User: The target is the hydrogenase maturation factor HypA from Bacteroidota.

Target sequence: MHELSIVMGIIDIAKKELKRAELSKIETIELEIGTLSGVEFEAFDFAWKIAVNDTVLEKAECNINRIEAKAKCVSCGHIFKTSSVFDQCPKCNELFSEILSGKELRVKSLTAS

Starting binder: GKLKVKFRSKKSGREMTITIERDDKTGRERVIFDNGYDLRALLNGDDDYAFISYYPSRYYFDNDNYEVIYYEDEDQ

The predicted pose of the binder on its target:
């Protein structure tokens, strides 16, 4: 499961952080997951609940910031909400745009004690 | 205290900036990956994650795997 591998990677980051900081507990982890990330939220949530048992993240608060996909038209500069990298500019029908957000799949922060 | 470190992986060439905020009274620590720690790079085996906490004499930079570009320590 793709989402399970992602959660295992997050656990490894948390372990390394505790070891390097010489702390014992993760209080909070903040994640950023874009709507174009390729990660299905329900599958991620299920994978998280299973994988964090008996790990440093079992009791941690997991805060997920879901990031909306936005694009900027290369012709007119209009910024628009997009559901796909293939959507055309709604103002001028330009085929090409720059994806500004929505592909994020990353750890933003950890808090430990 | 507050420490900011920018470093580069020797393996992948990727740069990361990490901000560490430590409550000096409690020892509680928040680590912020300023541009986010990209999980795709980790899953592809492009980087070992190295996290460096800057306390006098307690930690080293991992110079075998990482190059420190700069750091700022606001509590010196």
């Amino acid at each position: 499961m793709h989402e399970l591998s992602i959660v295992m990677g997050i656990i490894d980051i948390a372990k390394k952080e505790l070891k390097r900081a010489e702390l014992s507990k993760i209080e909070t982890i903040e994640l950023e997951i874009g709507t174009l990330s390729g990660v299905e939220f329900e599958a991620f949530d299920f994978a998280w609940k299973i994988a964090v048992n008996d790990t440093v993240l079992e009791k941690a608060e997991c805060n997920i910031n879901r990031i909306e996909a936005k694009a900027k038209c290369v012709s007119c500069g209009h910024i628009f909400k997009t559901s796909s990298v293939f959507d055309q500019c709604p103002k001028c029908n330009e085929l090409f745009s720059e994806i500004l957000s929505g592909k994020e799949l990353r750890v933003k922060s950890l808090t430990a004690s | 205290g507050k420490l900011k470190v920018k470093f580069r992986s020797k393996k992948s060439g990727r740069e990361m900036t990490i901000t560490i905020e430590r409550d000096d009274k409690t020892g509680r620590e928040r680590v912020i990956f300023d541009n986010g720690y990209d999980l795709r790079a980790l899953l592809n085996g492009d980087d070992d994650y190295a996290f460096i906490s800057y306390y006098p004499s307690r930690y080293y930079f991992d110079n075998d795997n990482y190059e420190v570009i700069y750091y700022e320590d606001e509590d010196q």

Reply: All structures and binding effects discussed here are predicted, not measured.

User: The first mutant changes V to H at position 31, R to H at 40 and F to E at 51. On the target, the valine touches E17 and L110, the arginine S37, K103 and L105, and the phenylalanine R20. Is predicted binding lower or higher?

Reply: Lower, so the starting binder remains the current lead. H31 hydrogen-bonds to target E17, H40 loses target K103, and E51 makes no lasting contact. Lost packing on target R20 may contribute, but no change is tested alone.

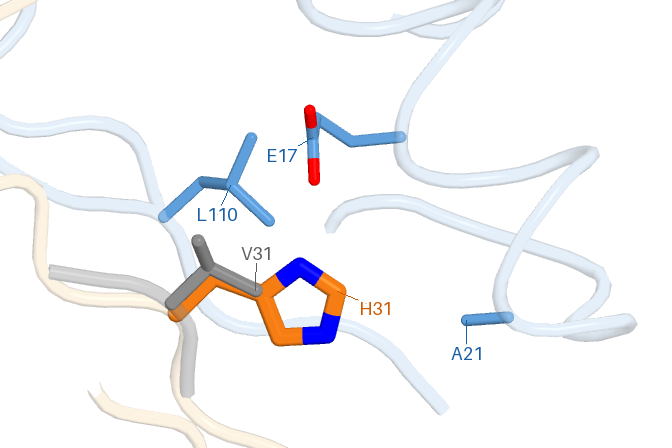
V to H at position 31 beside target E17, A21 and L110, with the old side chain gray, the new one orange and target residues blue. In every panel, a dashed line is a polar contact in that particular model; the text counts only contacts that most of the models share.

User: Determine whether binding rises after D to K at position 38 and D to E at 48. D38 grazes target L105 and R106, and D48 has no steady contact.

Reply: No, it is predicted to fall sharply, and the binder has no reliable placement. One possibility is that the lysine repels target R106.

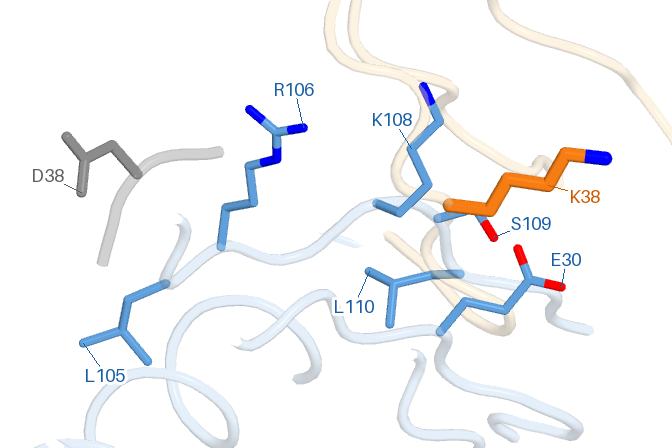
D to K at position 38, overlaid on the earlier pose, with target E30, L105, R106 and K108 to L110.

User: Say we change E to R at position 29 and N to L at 35. E29 pairs backbones with target A112 and lies near the like-charged target E17, while N35 has a backbone hydrogen bond to target R106. Gain, loss, or no real change?

Reply: A predicted loss. R29 reaches target A21 and L23, but L35 loses the hydrogen bond, and binder R28 cedes its salt bridge with target E27 to binder R30. The rearrangement seems to cost more than it returns.

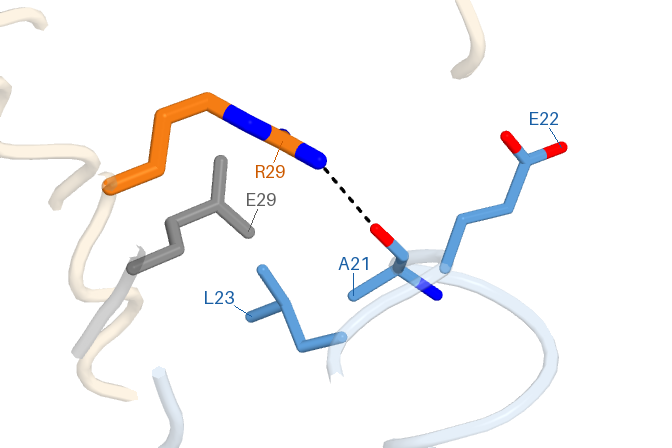
E to R at position 29, with the old binder overlaid on the new pose, near target A21, E22 and L23.

User: Is binding lower or higher after D to E at position 38 and L to F at 42? D38 skims target L105 and R106, and L42, in the binder's helix, rests on target G9 and I13.

Reply: Much lower in the prediction, with no dependable bound structure. A ring may be too bulky to lie against the target's helix at G9, although the glutamate could also be responsible.

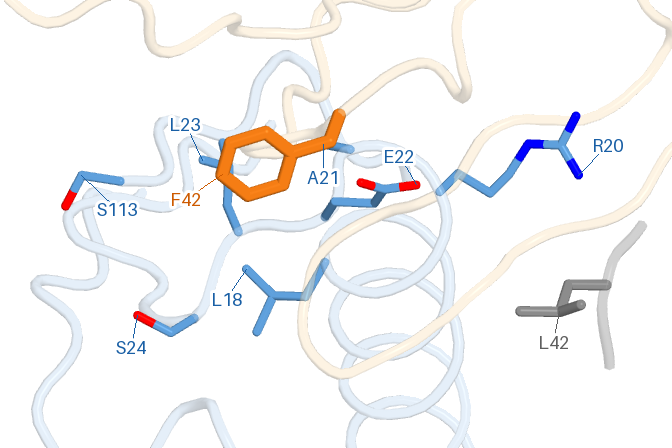
L to F at position 42, overlaid on the earlier pose, with target L18, R20 to S24, and S113.

User: Does binding rise after E to P at position 29 and I to L at 32? Both are in the binder's third strand, where E29 pairs with target A112 and I32 brushes target K108 and S109.

Reply: No, predicted binding falls steeply and the pose becomes uncertain. Proline lacks a backbone amide hydrogen and fits strands poorly, so it probably disrupts the pairing.

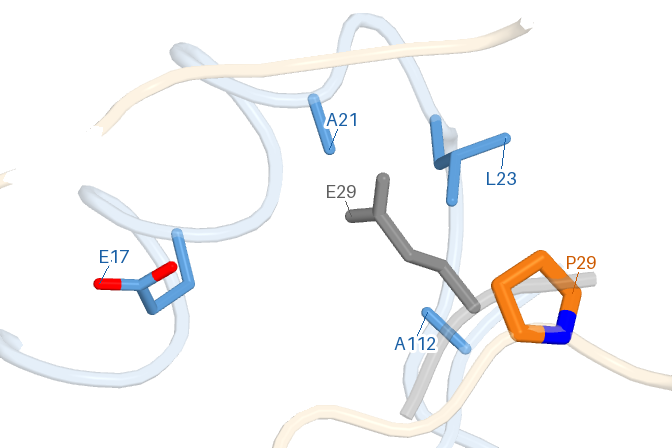
E to P at position 29 near target E17, A21, L23 and A112.

User: Say we change F to N at position 33, Y to A at 37 and D to E at 48. F33 lies against target V107 and Y37 against target I13, both also pairing with the target's backbone; D48 has no regular partner. Gain, loss, or no real change?

Reply: A large predicted loss, leaving no trustworthy complex. Removing both rings likely uncovers those hydrophobic target residues.

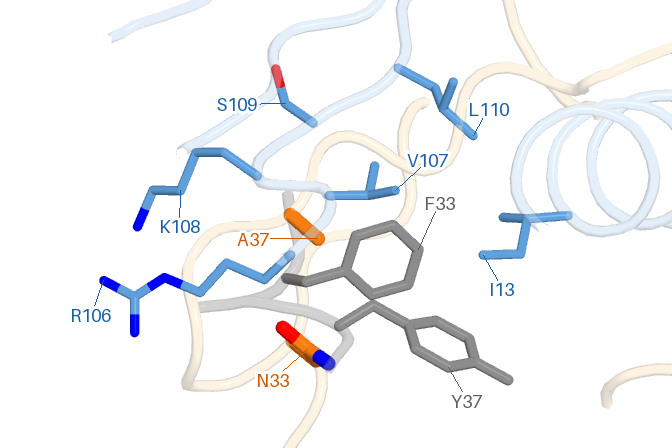
F to N at position 33 and Y to A at 37, overlaid on the earlier pose, with target I13 and R106 to L110.

User: Is binding lower or higher after V to I at position 31 and N to D at 35? V31 touches target E17 and pairs with target L110, and N35 hydrogen-bonds to target R106.

Reply: Higher, by prediction, and this mutant becomes the current lead. Those contacts persist, and I31 adds packing against target L110. Its extra carbon may improve the fit, and D35's charge may suit the positive target R106.

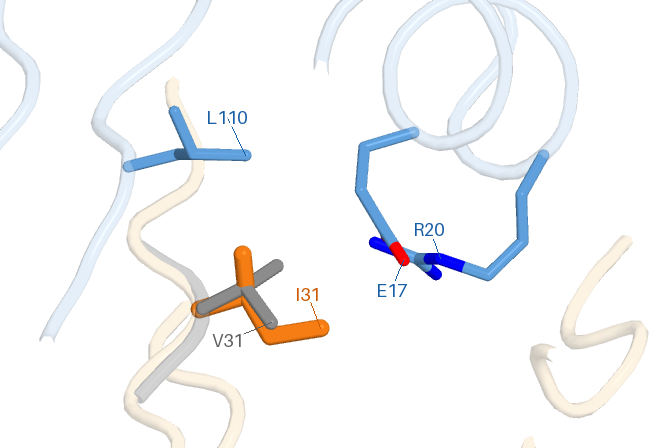
V to I at position 31 with target E17, R20 and L110.

User: Determine whether binding rises after F to H at position 33, R to H at 40 and F to L at 51. F33 contacts target V107 and K108, R40 target S37, K103 and L105, and F51 now target K16.

Reply: No, it is predicted to fall a long way. H33 keeps its backbone pairing but leaves target V107, H40 loses target K103, and L51 only grazes the target. Binder I31 also stops packing against target L110. Thinner hydrophobic contact is a plausible cause.

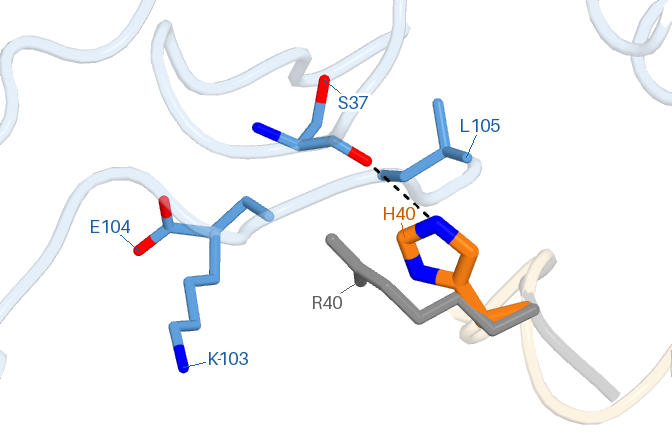
R to H at position 40 with target S37, K103, E104 and L105.

User: Suppose we change D to W at position 34 and L to R at 43. D34 has a backbone hydrogen bond to target K108, and L43 sits against target S5 and I6. Gain, loss, or no real change?

Reply: A heavy predicted loss, without a credible docking position. Arginine probably suits the surface around target I6 poorly, and the bulky tryptophan may disturb its own loop.

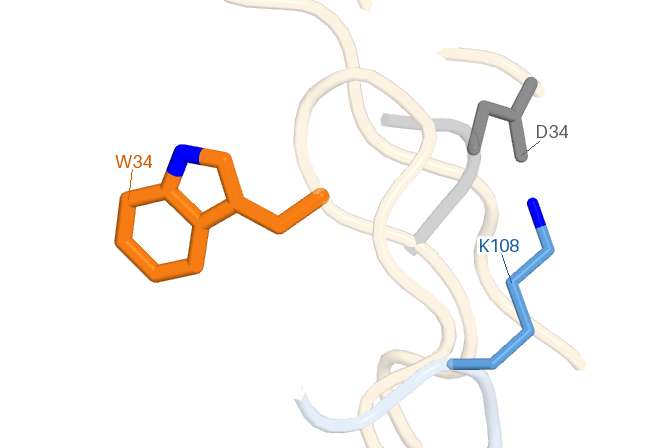
D to W at position 34, overlaid on the earlier pose, with target K108.

User: Is binding lower or higher after M to I at position 16, Y to F at 37 and F to P at 51? M16 has no stable contact, Y37 touches target I13 and V107, and F51 target K16.

Reply: Predicted binding is higher, and all three changes join the current lead. F37 keeps target I13 and the backbone pairing with V107. P51 meets target K16 and R20, and binder Y49 settles onto target I13 and K16. Proline may shape the loop to bring Y49 in, though its effect is not isolated.

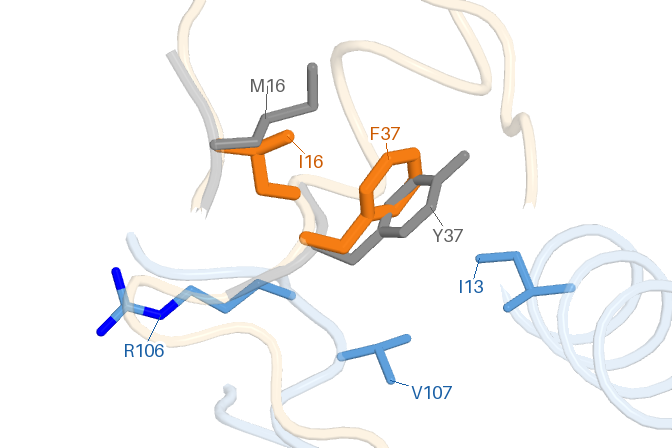
Y to F at position 37 and M to I at 16, with target I13, R106 and V107.

User: Determine whether binding rises after R to D at position 40 and Y to N at 54. R40 hydrogen-bonds to the target backbone at S37 and K103 and leans on target L105; Y54 has no lasting contact.

Reply: Yes, it is predicted to rise, making this the current lead. D40 keeps only target L105, so the arginine's hydrogen bonds appear dispensable. N54 brushes target R20, binder Y55 gains a backbone hydrogen bond to that residue, and binder E29 meets target L23. These additions may explain the gain.

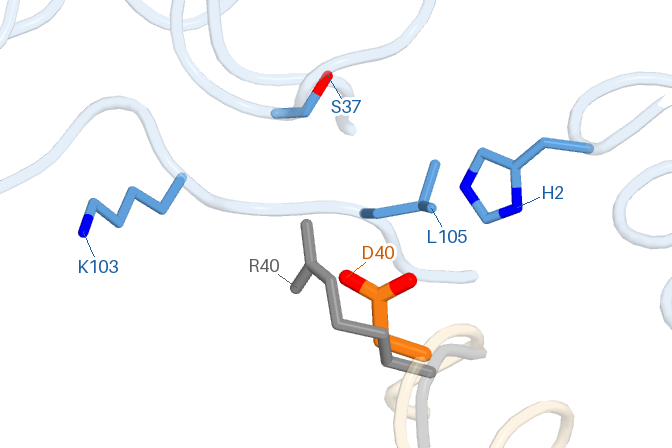
R to D at position 40 with target H2, S37, K103 and L105.

User: Say we change F to Y at position 37 and L to N at 43. F37 covers target I13, and L43 target S5 and I6. Gain, loss, or no real change?

Reply: A predicted loss. Both new residues keep those contacts, but binder Y55 loses its bond to target R20. Polar asparagine may be a poorer partner for target I6, and the restored hydroxyl could also matter.

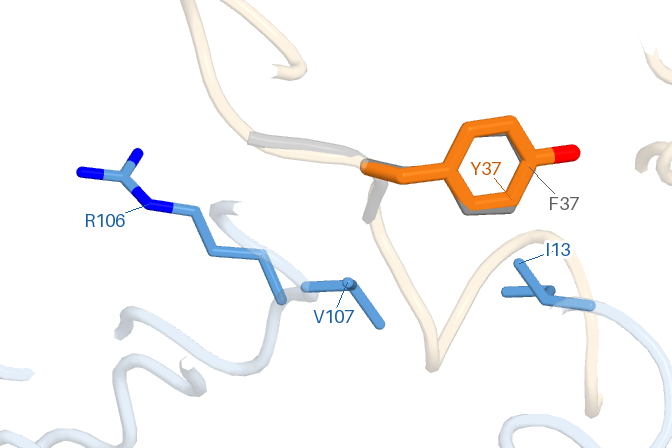
F to Y at position 37 with target I13, R106 and V107.

User: Is binding lower or higher after K to R at position 4 and A to D at 50? Neither old residue steadily touches the target.

Reply: Lower, as modelled. R4 stays out of contact and D50 forms a salt bridge with target K16, but binder Y49 loses its packing on target I13 and its hydrogen bond to target K16. The new bridge may pull the loop out of place.

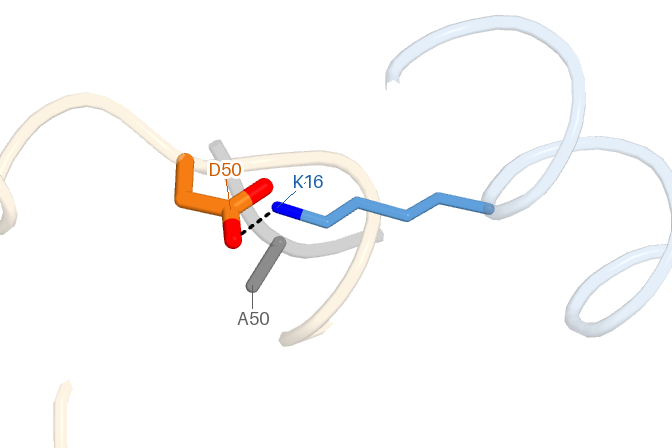
A to D at position 50 with target K16.

User: Does binding rise after I to V at position 69, in the fourth strand, and E to N at 74, near the chain's end? Neither old residue has a regular target partner.

Reply: No, predicted binding falls. The replacements have no partner either, so the contacts do not explain it.

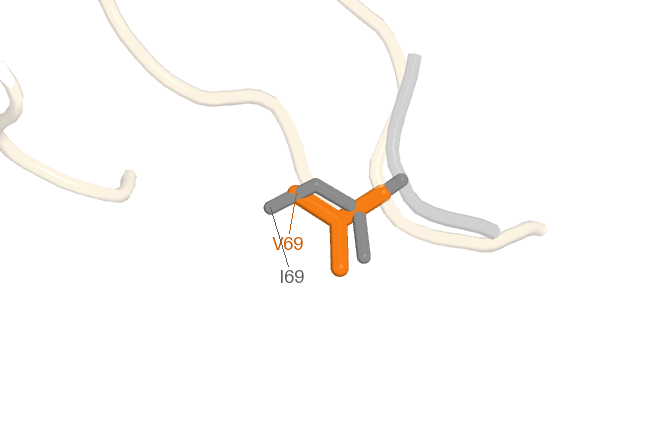
I to V at position 69, with no target residue close enough to draw.

User: Suppose we change D to E at position 34, S to V at 53 and I to V at 69. D34 hydrogen-bonds to target K108, S53 skims target R20, and I69 is off the interface. Gain, loss, or no real change?

Reply: A predicted loss that the unchanged contacts cannot explain. V69 is shared with the previous mutant, which suggests, without proving, an effect on the binder's own fold.

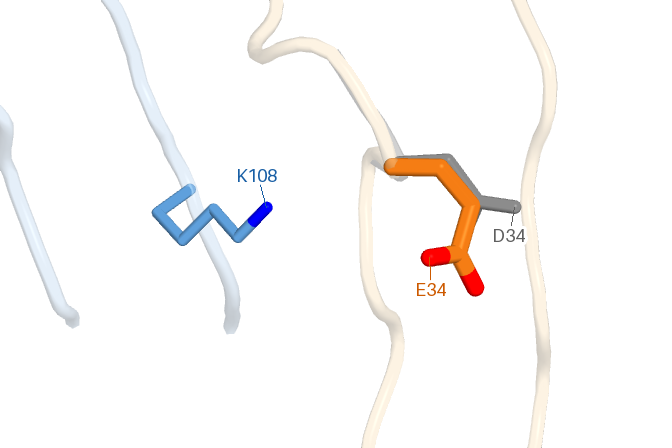
D to E at position 34 with target K108.

User: Is binding lower or higher after F to L at position 37 and D to F at 38? F37 rests on target I13, and D38 lightly touches target L105 and R106.

Reply: Far lower in the prediction. L37 keeps target I13 and F38 packs against target R106, but binder Y49 loses its bond to target K16 and its packing on E17. Binder E29 also leaves target L23 and sits near the negative E17. These indirect shifts may outweigh the added packing.

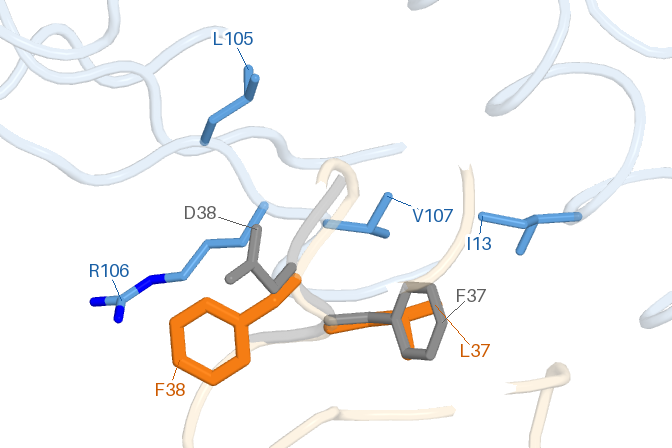
F to L at position 37 and D to F at 38, with target I13, L105, R106 and V107.

User: Determine whether binding rises after R to Y at position 28, L to D at 43 and N to Q at 54. R28 forms a salt bridge with target E27 and touches target S113, L43 covers target S5 and I6, and N54 grazes target R20.

Reply: No, it is predicted to fall greatly, with no convincing bound arrangement. Removing the salt bridge and placing a charge beside target I6 are both likely costs.

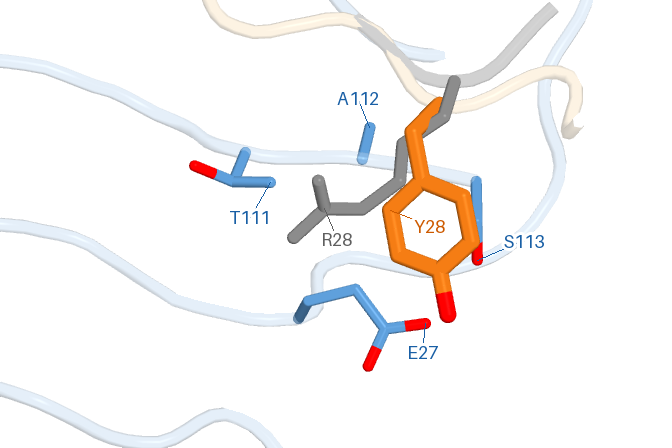
R to Y at position 28 with target E27, T111, A112 and S113.

User: Which design is best overall?

Reply: The current lead, carrying I16, I31, D35, F37, D40, P51 and N54. It is predicted to bind far better than the start, through a confidently modelled interface.

Final binder: GKLKVKFRSKKSGREITITIERDDKTGRERIIFDDGFDLDALLNGDDDYAPISNYPSRYYFDNDNYEVIYYEDEDQ

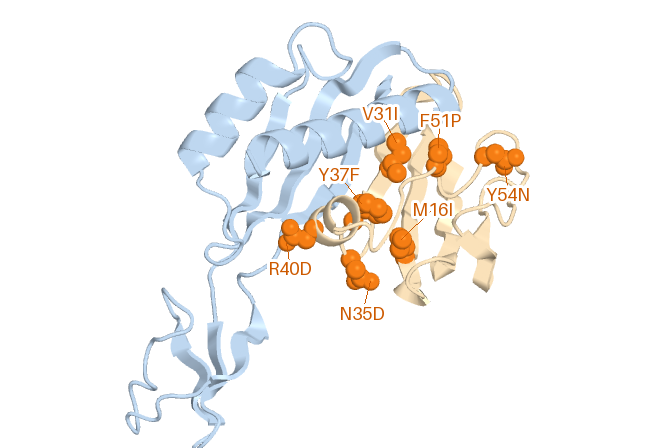
The final complex, with the target pale blue, the binder pale orange and side chains that differ from the start as orange spheres.

User: What does this target want from a binder?

Reply: The predictions favor backbone pairing along target L105 to A112, supplied by binder positions 29, 31, 33, 37 and 39. Alongside it they favor hydrophobic side chains: isoleucine at 31, F33 on target V107, F37 on target I13, and leucines at 39, 42 and 43 against the target's helix from S5 to I10.

At the edges, binder R28 and R30 supply positive charges for target E27 and E30, and E29 meets target R20. The binder's Y49 and P51 loop covers target I13, K16, E17 and R20, and aspartate is accepted at binder positions 35 and 40.

The predictions disfavor proline at 29, polar residues at 33 or 43, losing the ring at 37, extra bulk at 42, replacing D38, and dislodging Y49 for a new contact. Every mutant combines changes, so each of these preferences remains an inference.